Engineer: The target is an L7Ae family ribosomal protein from Candidatus Dojkabacteria, possibly just one domain: MSETKTKENNKHVPMRTCIVMHKKLPKSELLRIVKTEDGKVSVDLKGKLKGRGANIIPEVAVFEQAIKKGMFERALKLGHKFSPAEVESLKEEFLDALEERKFRPKNKPVSIRVDKEDLEKIQS

The starting design is a 65-residue minibinder: GLSPKKLALKRKLIARIREQVEVFHKVQIRRQRRQGKKLSKKEKLKILQNFMAQAQRLIRIVLSQ

Folding the sequences together gives this model.
Amino acid sequence: MSETKTKENNKHVPMRTCIVMHKKLPKSELLRIVKTEDGKVSVDLKGKLKGRGANIIPEVAVFEQAIKKGMFERALKLGHKFSPAEVESLKEEFLDALEERKFRPKNKPVSIRVDKEDLEKIQS
Amino acid sequence: GLSPKKLALKRKLIARIREQVEVFHKVQIRRQRRQGKKLSKKEKLKILQNFMAQAQRLIRIVLSQ
């Protein structure tokens, strides 16, 4: 029984789990943090960095909880705690990634965003 | 000829466009710095080139109204 092919075909969207909230979400809705081969931890905006990764919901509160509870150190198997300088650097990178997502939603080309209604109002 | 409401809206749109250019520029420079690349002034402008062209086009549209 079961049309397993049909059910399996309905799951074509890649899913990942947020390490902080433990929610399974589409990969495009999460932000990947990666321990690269040189041991540095970076935000992987384009999904192209090689290394061990951890996904989080891209919200400041979620990031702060991950830092506070050492969740990146465990998930990425760092073998050491972040120094204060490493935390500051990663937070700056995370905040920049949040801003960049506003310009590049869902990996589309960079674009300036203006309210369509506002543009229409000045043209009328 | 512009109503005060329409003029205020034009100013709002131009400010939003300029703010986005500034944020984008700062984010791209920080991203490049984190990757260990030293950026000249010329290289920073190249990063902005396409984004600046879009901004200039939108500003011309807004100002022509």

Where is the site?

Analyst: It spans an acidic helix running from target Glu92 through Glu100 to Phe103, a loop carrying Val110 to Val114, and a helix bearing Asp118 and Ile122. All structures and outcomes here are computed, not measured. The starting design has no reliable placement on the target.

Engineer: Trial 1 is L13I/F24Y, both in the binder's first helix. How does it fare?

Analyst: It comes out ahead in the prediction and becomes the incumbent. A credible pose appears, with binder Ile13 against target Asp118 and Ile122, and binder Tyr24 against target Phe103 and Val110. Both can bury nonpolar surface, but their effects are not separated.

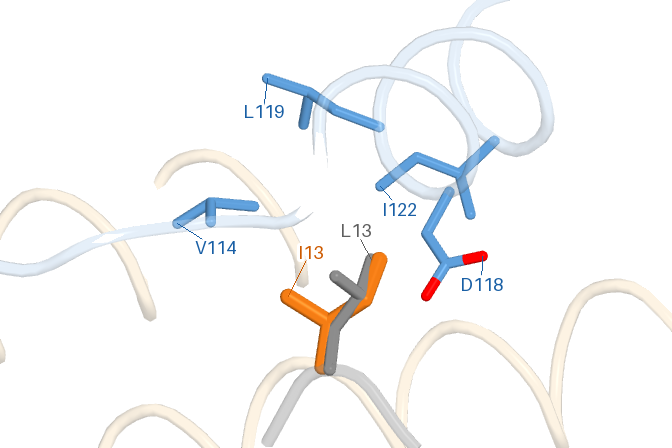
L13I near target Val114, Asp118 and Ile122, with the old side chain gray, the new one orange and target residues blue. Throughout, dashed lines are the polar contacts of just the one model drawn; the text follows the consensus of the predictions, so the two can differ.

Engineer: Trial 2 adds V23E/R30Q.

Analyst: That comes out far behind in the prediction, with no dependable pose. In the incumbent, binder Val23 rests on target Glu99 and Phe103, and binder Arg30 forms a salt bridge with target Asp96. Adding an acid and removing a positive charge probably both suit this acidic helix poorly.

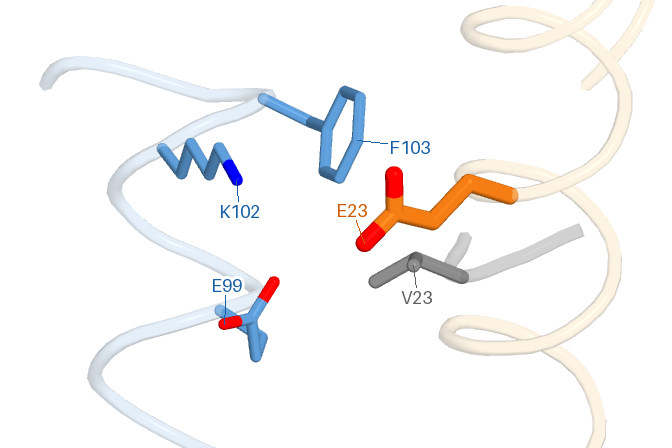
V23E beside target Glu99, Lys102 and Phe103.

Engineer: What about Q20T/R30Y in trial 3?

Analyst: The prediction puts it far behind, and the placement becomes uncertain. Binder Gln20 lies against target Phe103 and hydrogen-bonds to the backbone of target Arg113, which threonine may be too short to reach. Tyrosine also cannot replace Arg30's charge.

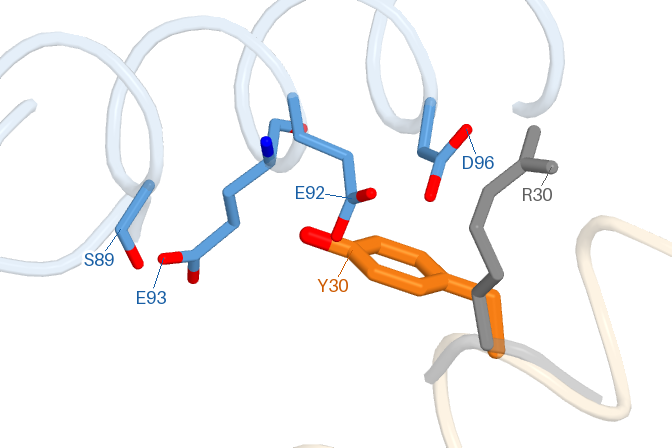
R30Y overlaid on the earlier pose, near target Glu92, Glu93 and Asp96.

Engineer: Trial 4 changes both helices, with V27A/F51T/A55P.

Analyst: It falls far behind, lacking a convincing pose. Binder Val27 contacts target Asp96 and Glu99, while binder Phe51 covers target Phe103 and Val110 through Ile112. Smaller residues likely lose that packing. Binder Ala55 only grazes target Ile112, but proline could disrupt the second helix.

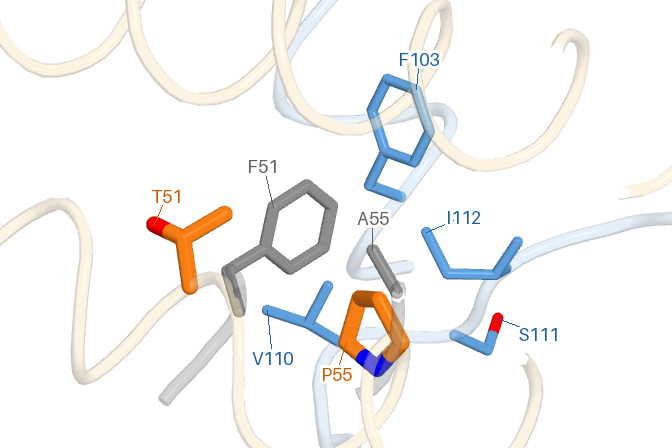
F51T/A55P near target Phe103, Val110 and Ile112.

Engineer: And trial 5, I13G/R16N?

Analyst: This pair comes out ahead and is the new incumbent. Binder Gly13 gives up the contacts with target Asp118 and Ile122, while binder Asn16 meets target Phe103, where arginine had no steady partner. Binder Glu19, Gln20 and Tyr24 gain packing as Lys6 and Leu9 lose some, suggesting a shift toward the middle of the site.

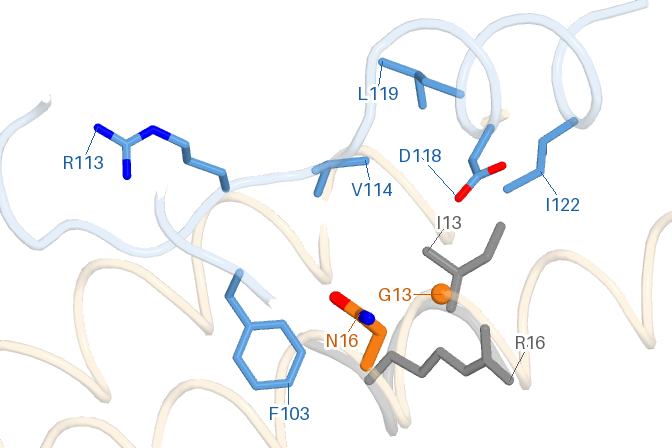
I13G/R16N with target Phe103, Asp118 and Ile122.

Engineer: Trial 6 is R30S/Q65R.

Analyst: It lands far behind in the prediction, without a trustworthy pose. Serine cannot keep binder Arg30's salt bridge to target Asp96. At the binder's tip, Gln65 touches target Ile122 and hydrogen-bonds to target Gln123, an arrangement arginine may not fit.

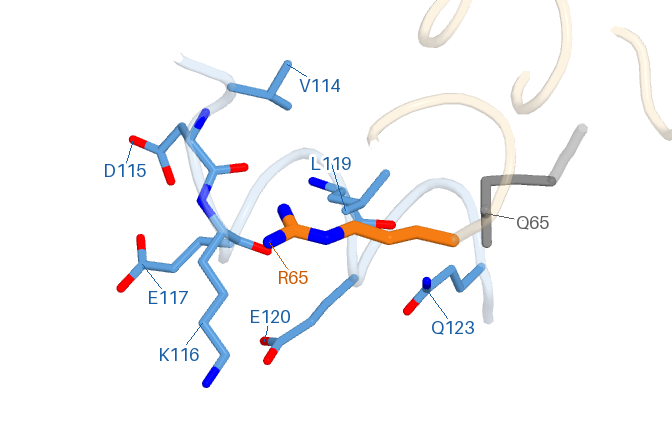
R30S/Q65R's swap at position 65, overlaid on the earlier pose near target Leu119, Glu120 and Gln123.

Engineer: How does Y24F/R30N do in trial 7?

Analyst: It comes out behind, though still docked. Binder Phe24 keeps tyrosine's partners, target Glu100 and Val110 through Ile112, and adds target Phe103. Binder Asn30 trades the salt bridge to target Asp96 for a hydrogen bond and loses contact with target Glu92. That trade is the likelier cost, though it is not isolated.

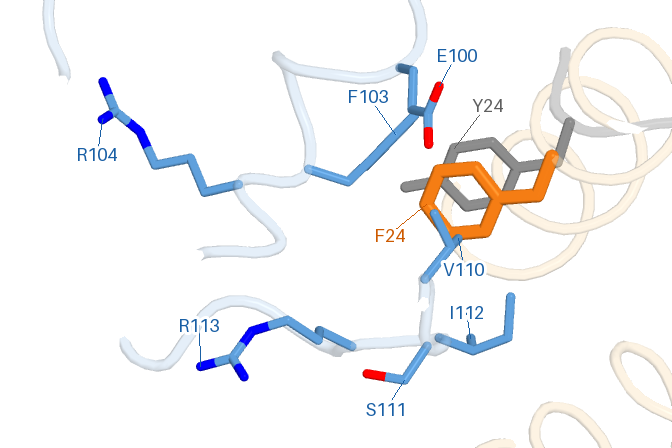
Y24F among target Glu100, Phe103, Val110 and Ile112.

Engineer: Trial 8 puts F51V/Q54F in the second helix.

Analyst: The variant comes out far behind and cannot be placed reliably. Binder Phe51 covers target Val110 and Ile112, and binder Gln54 hydrogen-bonds to the Ile112 backbone. Valine offers less surface and phenylalanine's side chain cannot make that bond, so both may loosen the hold on the loop.

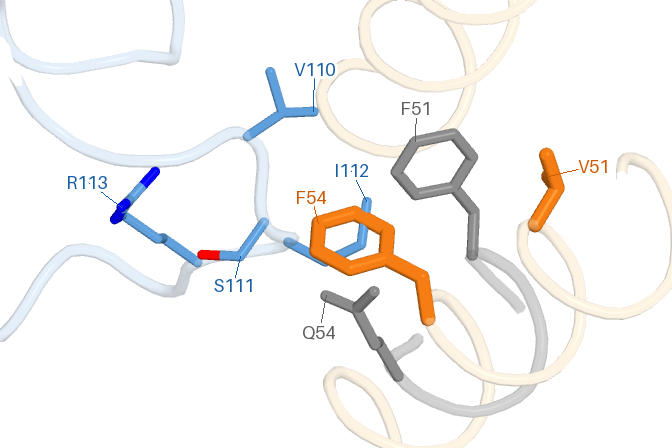
Q54F/F51V overlaid on the earlier pose, near target Val110, Ser111 and Ile112.

Engineer: What happens with K5E/V23A/L45A in trial 9?

Analyst: The prediction leaves it far behind, with no clear pose. Of these binder residues, only Val23 steadily touches the target, at Glu99 and Phe103, and alanine would fill less of that space. The other swaps could still matter through overall charge or folding.

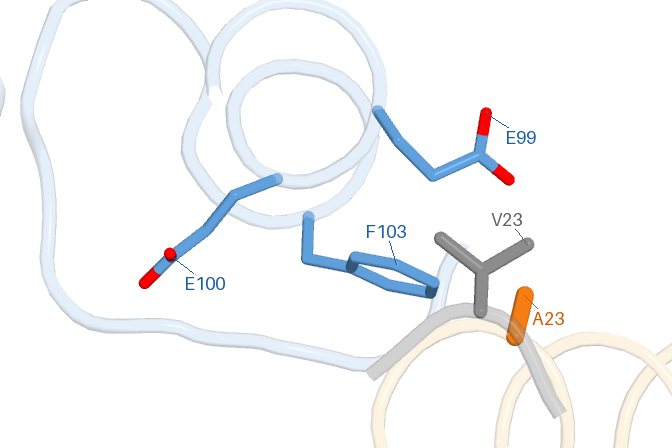
V23A near target Glu99, Glu100 and Phe103.

Engineer: Trial 10 tries K10E/R33H.

Analyst: Far behind is where it comes out, its placement in doubt. Binder Lys10 leans on target Ile122, and binder Arg33 pairs with target Glu92. Histidine is shorter and mostly neutral, so that bridge probably goes, while glutamate adds negative charge near an acidic site.

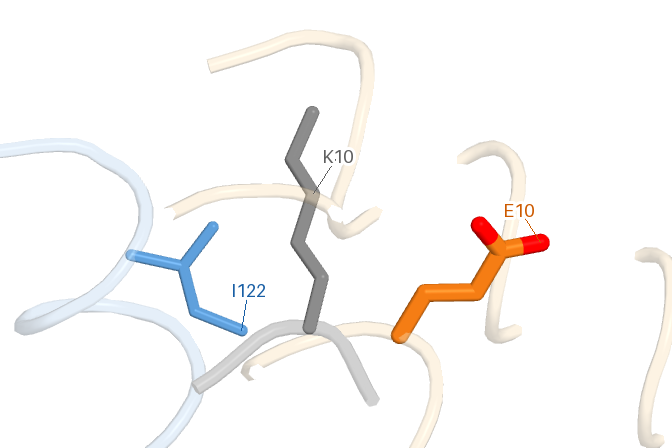
K10E overlaid on the earlier pose, beside target Ile122.

Engineer: And L9T/N16Q, trial 11?

Analyst: It also trails far behind, with no firm pose. Binder Leu9 contacts target Lys121 and Ile122, and threonine offers less nonpolar reach. Glutamine only lengthens binder Asn16, which touches target Phe103. The contacts do not settle which swap matters.

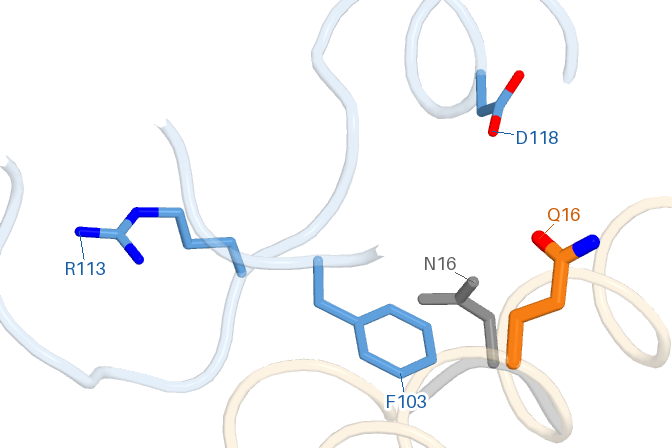
N16Q overlaid on the earlier pose, near target Phe103, Arg113 and Asp118.

Engineer: Trial 12 is K10D/K26S.

Analyst: This one comes out far behind in the prediction and loses its defined pose. Serine removes binder Lys26's salt bridge to target Glu99, and aspartate is a short, charged replacement for binder Lys10 against target Ile122. Again, lost positive charge is a plausible cause.

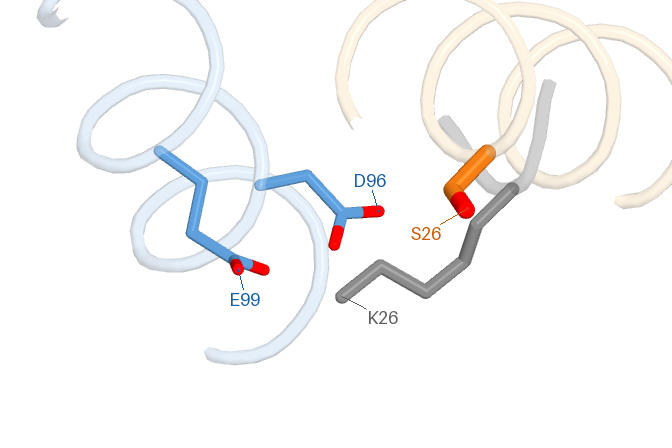
K26S overlaid on the earlier pose, near target Asp96 and Glu99.

Engineer: How about E19A/V27T in trial 13?

Analyst: It comes out ahead and takes over as incumbent. Binder Thr27 keeps valine's contact with target Asp96 and adds a hydrogen bond to target Glu100, so a hydroxyl on a similar shape seems to suit these acids. Binder Ala19 still touches target Phe103 but loses glutamate's bridge to target Lys102. Nearby, binder Gln28 gains contact with target Val110.

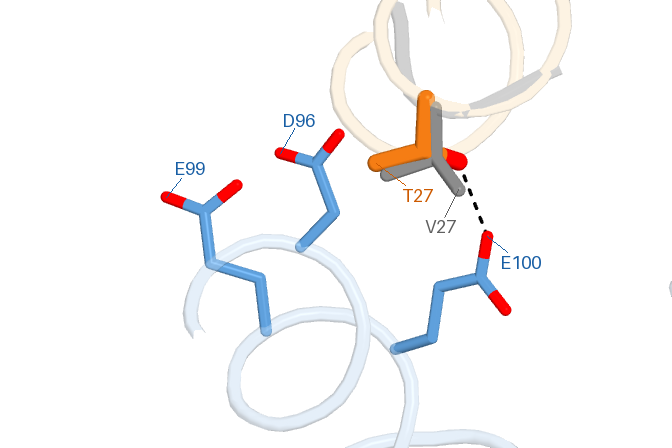
V27T near target Asp96, Glu99 and Glu100.

Engineer: Trial 14 brings Q20E/R33L.

Analyst: It drops far behind, and no pose is convincing. Binder Gln20 sits against target Phe103 and Ile112 and bonds to the Arg113 backbone. Glutamate keeps the shape but cannot donate a hydrogen bond, and may bury a charge. Leucine also removes binder Arg33's bridge to target Glu92.

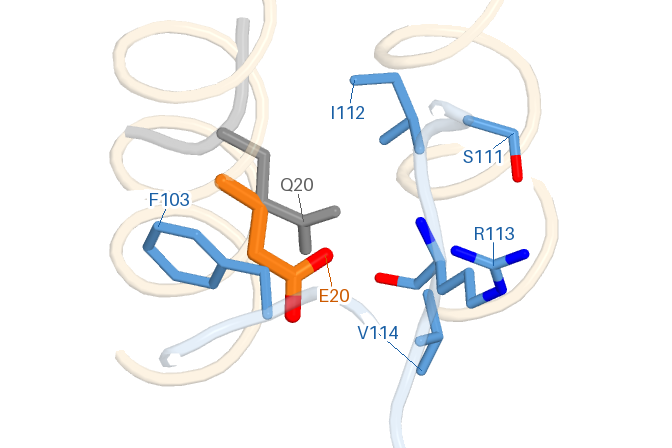
Q20E overlaid on the earlier pose, among target Phe103, Ile112 and Arg113.

Engineer: What does L9M/F51L do in trial 15?

Analyst: It comes out far behind in the prediction despite staying docked. Binder Met9 keeps target Lys121 and adds Ile122. Binder Leu51 keeps target Ile112 but loses Val110, while binder Gln28 and Gln54 also lose loop contacts. Thinner packing on the loop is the likelier explanation.

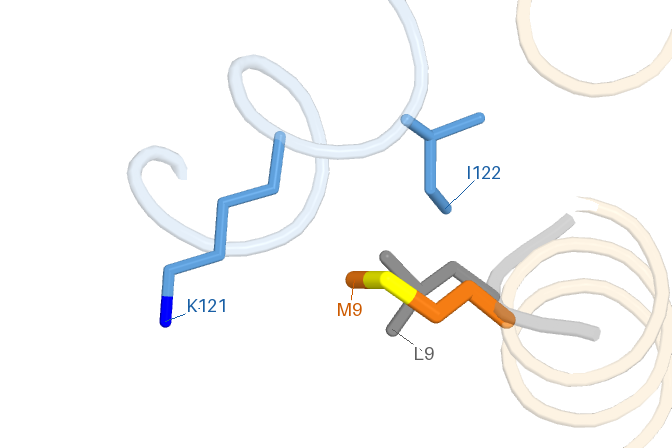
L9M beside target Lys121 and Ile122.

Engineer: Trial 16 is G13I/R18L/Q49R.

Analyst: The prediction puts it ahead, making it the incumbent. Where glycine had no steady contact, binder Ile13 meets target Val114, Asp118 and Ile122. Binder Lys6 gains a hydrogen bond to the Ile122 backbone, and binder Val62 packs against that residue. Positions 18 and 49 have no steady target partner before or after. The filled space probably helps, and trial 5 may have gained despite its glycine, but neither trial isolates position 13.

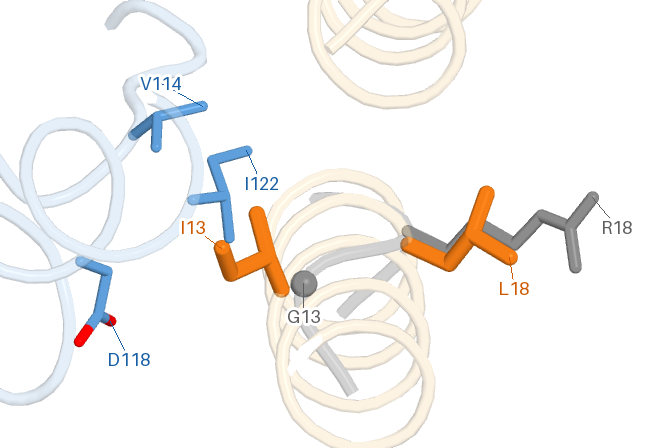
G13I/R18L with target Val114, Asp118 and Ile122.

Engineer: And A19E/I29V/E43D in trial 17?

Analyst: It comes out about level, so the incumbent stays. Binder Glu19 keeps target Phe103 and restores the bridge to target Lys102, with no evident net benefit. Binder positions 29 and 43 stay without steady target contacts.

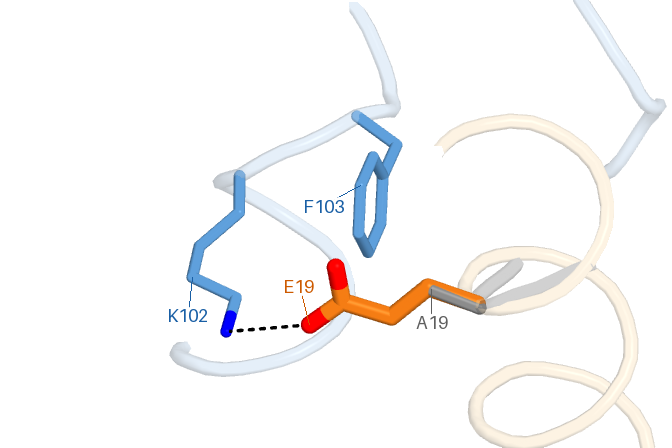
A19E beside target Lys102 and Phe103.

Engineer: Trial 18 is A55I/L58F.

Analyst: That comes out far behind, with no secure pose. Binder Leu58 fits against target Ile112, Arg113 and Val114, and binder Ala55 just brushes Ile112. Enlarging both may crowd the loop.

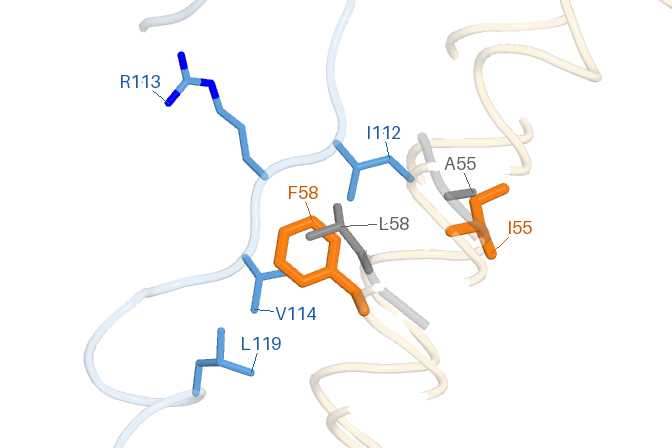
L58F/A55I near target Ile112, Arg113 and Val114.

Engineer: Which design is best overall?

Analyst: The trial 16 design, which carries L13I/R16N/R18L/E19A/F24Y/V27T/Q49R relative to the start. It comes out far ahead of the start in the prediction, with a confidently modelled interface: GLSPKKLALKRKIIANILAQVEVYHKTQIRRQRRQGKKLSKKEKLKILRNFMAQAQRLIRIVLSQ

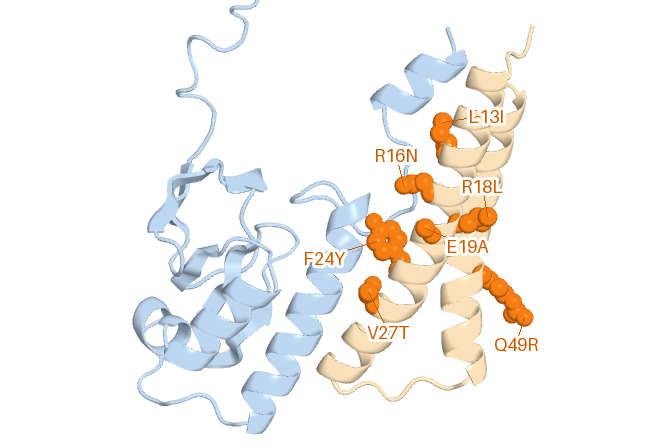
The whole final complex, with the target pale blue, the binder pale orange and side chains that differ from the start as orange spheres.

Engineer: So what does this target want from a binder?

Analyst: Most swaps come in groups, so individual preferences are inferences. Along the target's acidic helix, the predictions favor long, positive side chains: binder Lys26 for Glu99, and Arg30, Arg33 and Arg34 for Glu92 and Asp96. Binder Thr27 adds a hydroxyl for target Glu100.

Around target Phe103 and the loop, they favor close nonpolar packing from binder Val23, Leu58 and the aromatic rings at 24 and 51, with small residues at 19 and 55 being sufficient. Binder Gln20 and Gln54 supply neutral amides that bond to the loop's backbone. Around target Ile122, the favored design packs Leu9, Lys10, Ile13 and Val62.

The predictions argue against stripping positive charge from the binder's contact face, placing acids at 10, 20 or 23, shrinking Phe51, putting proline in the second helix, or adding bulk at 55 and 58 together.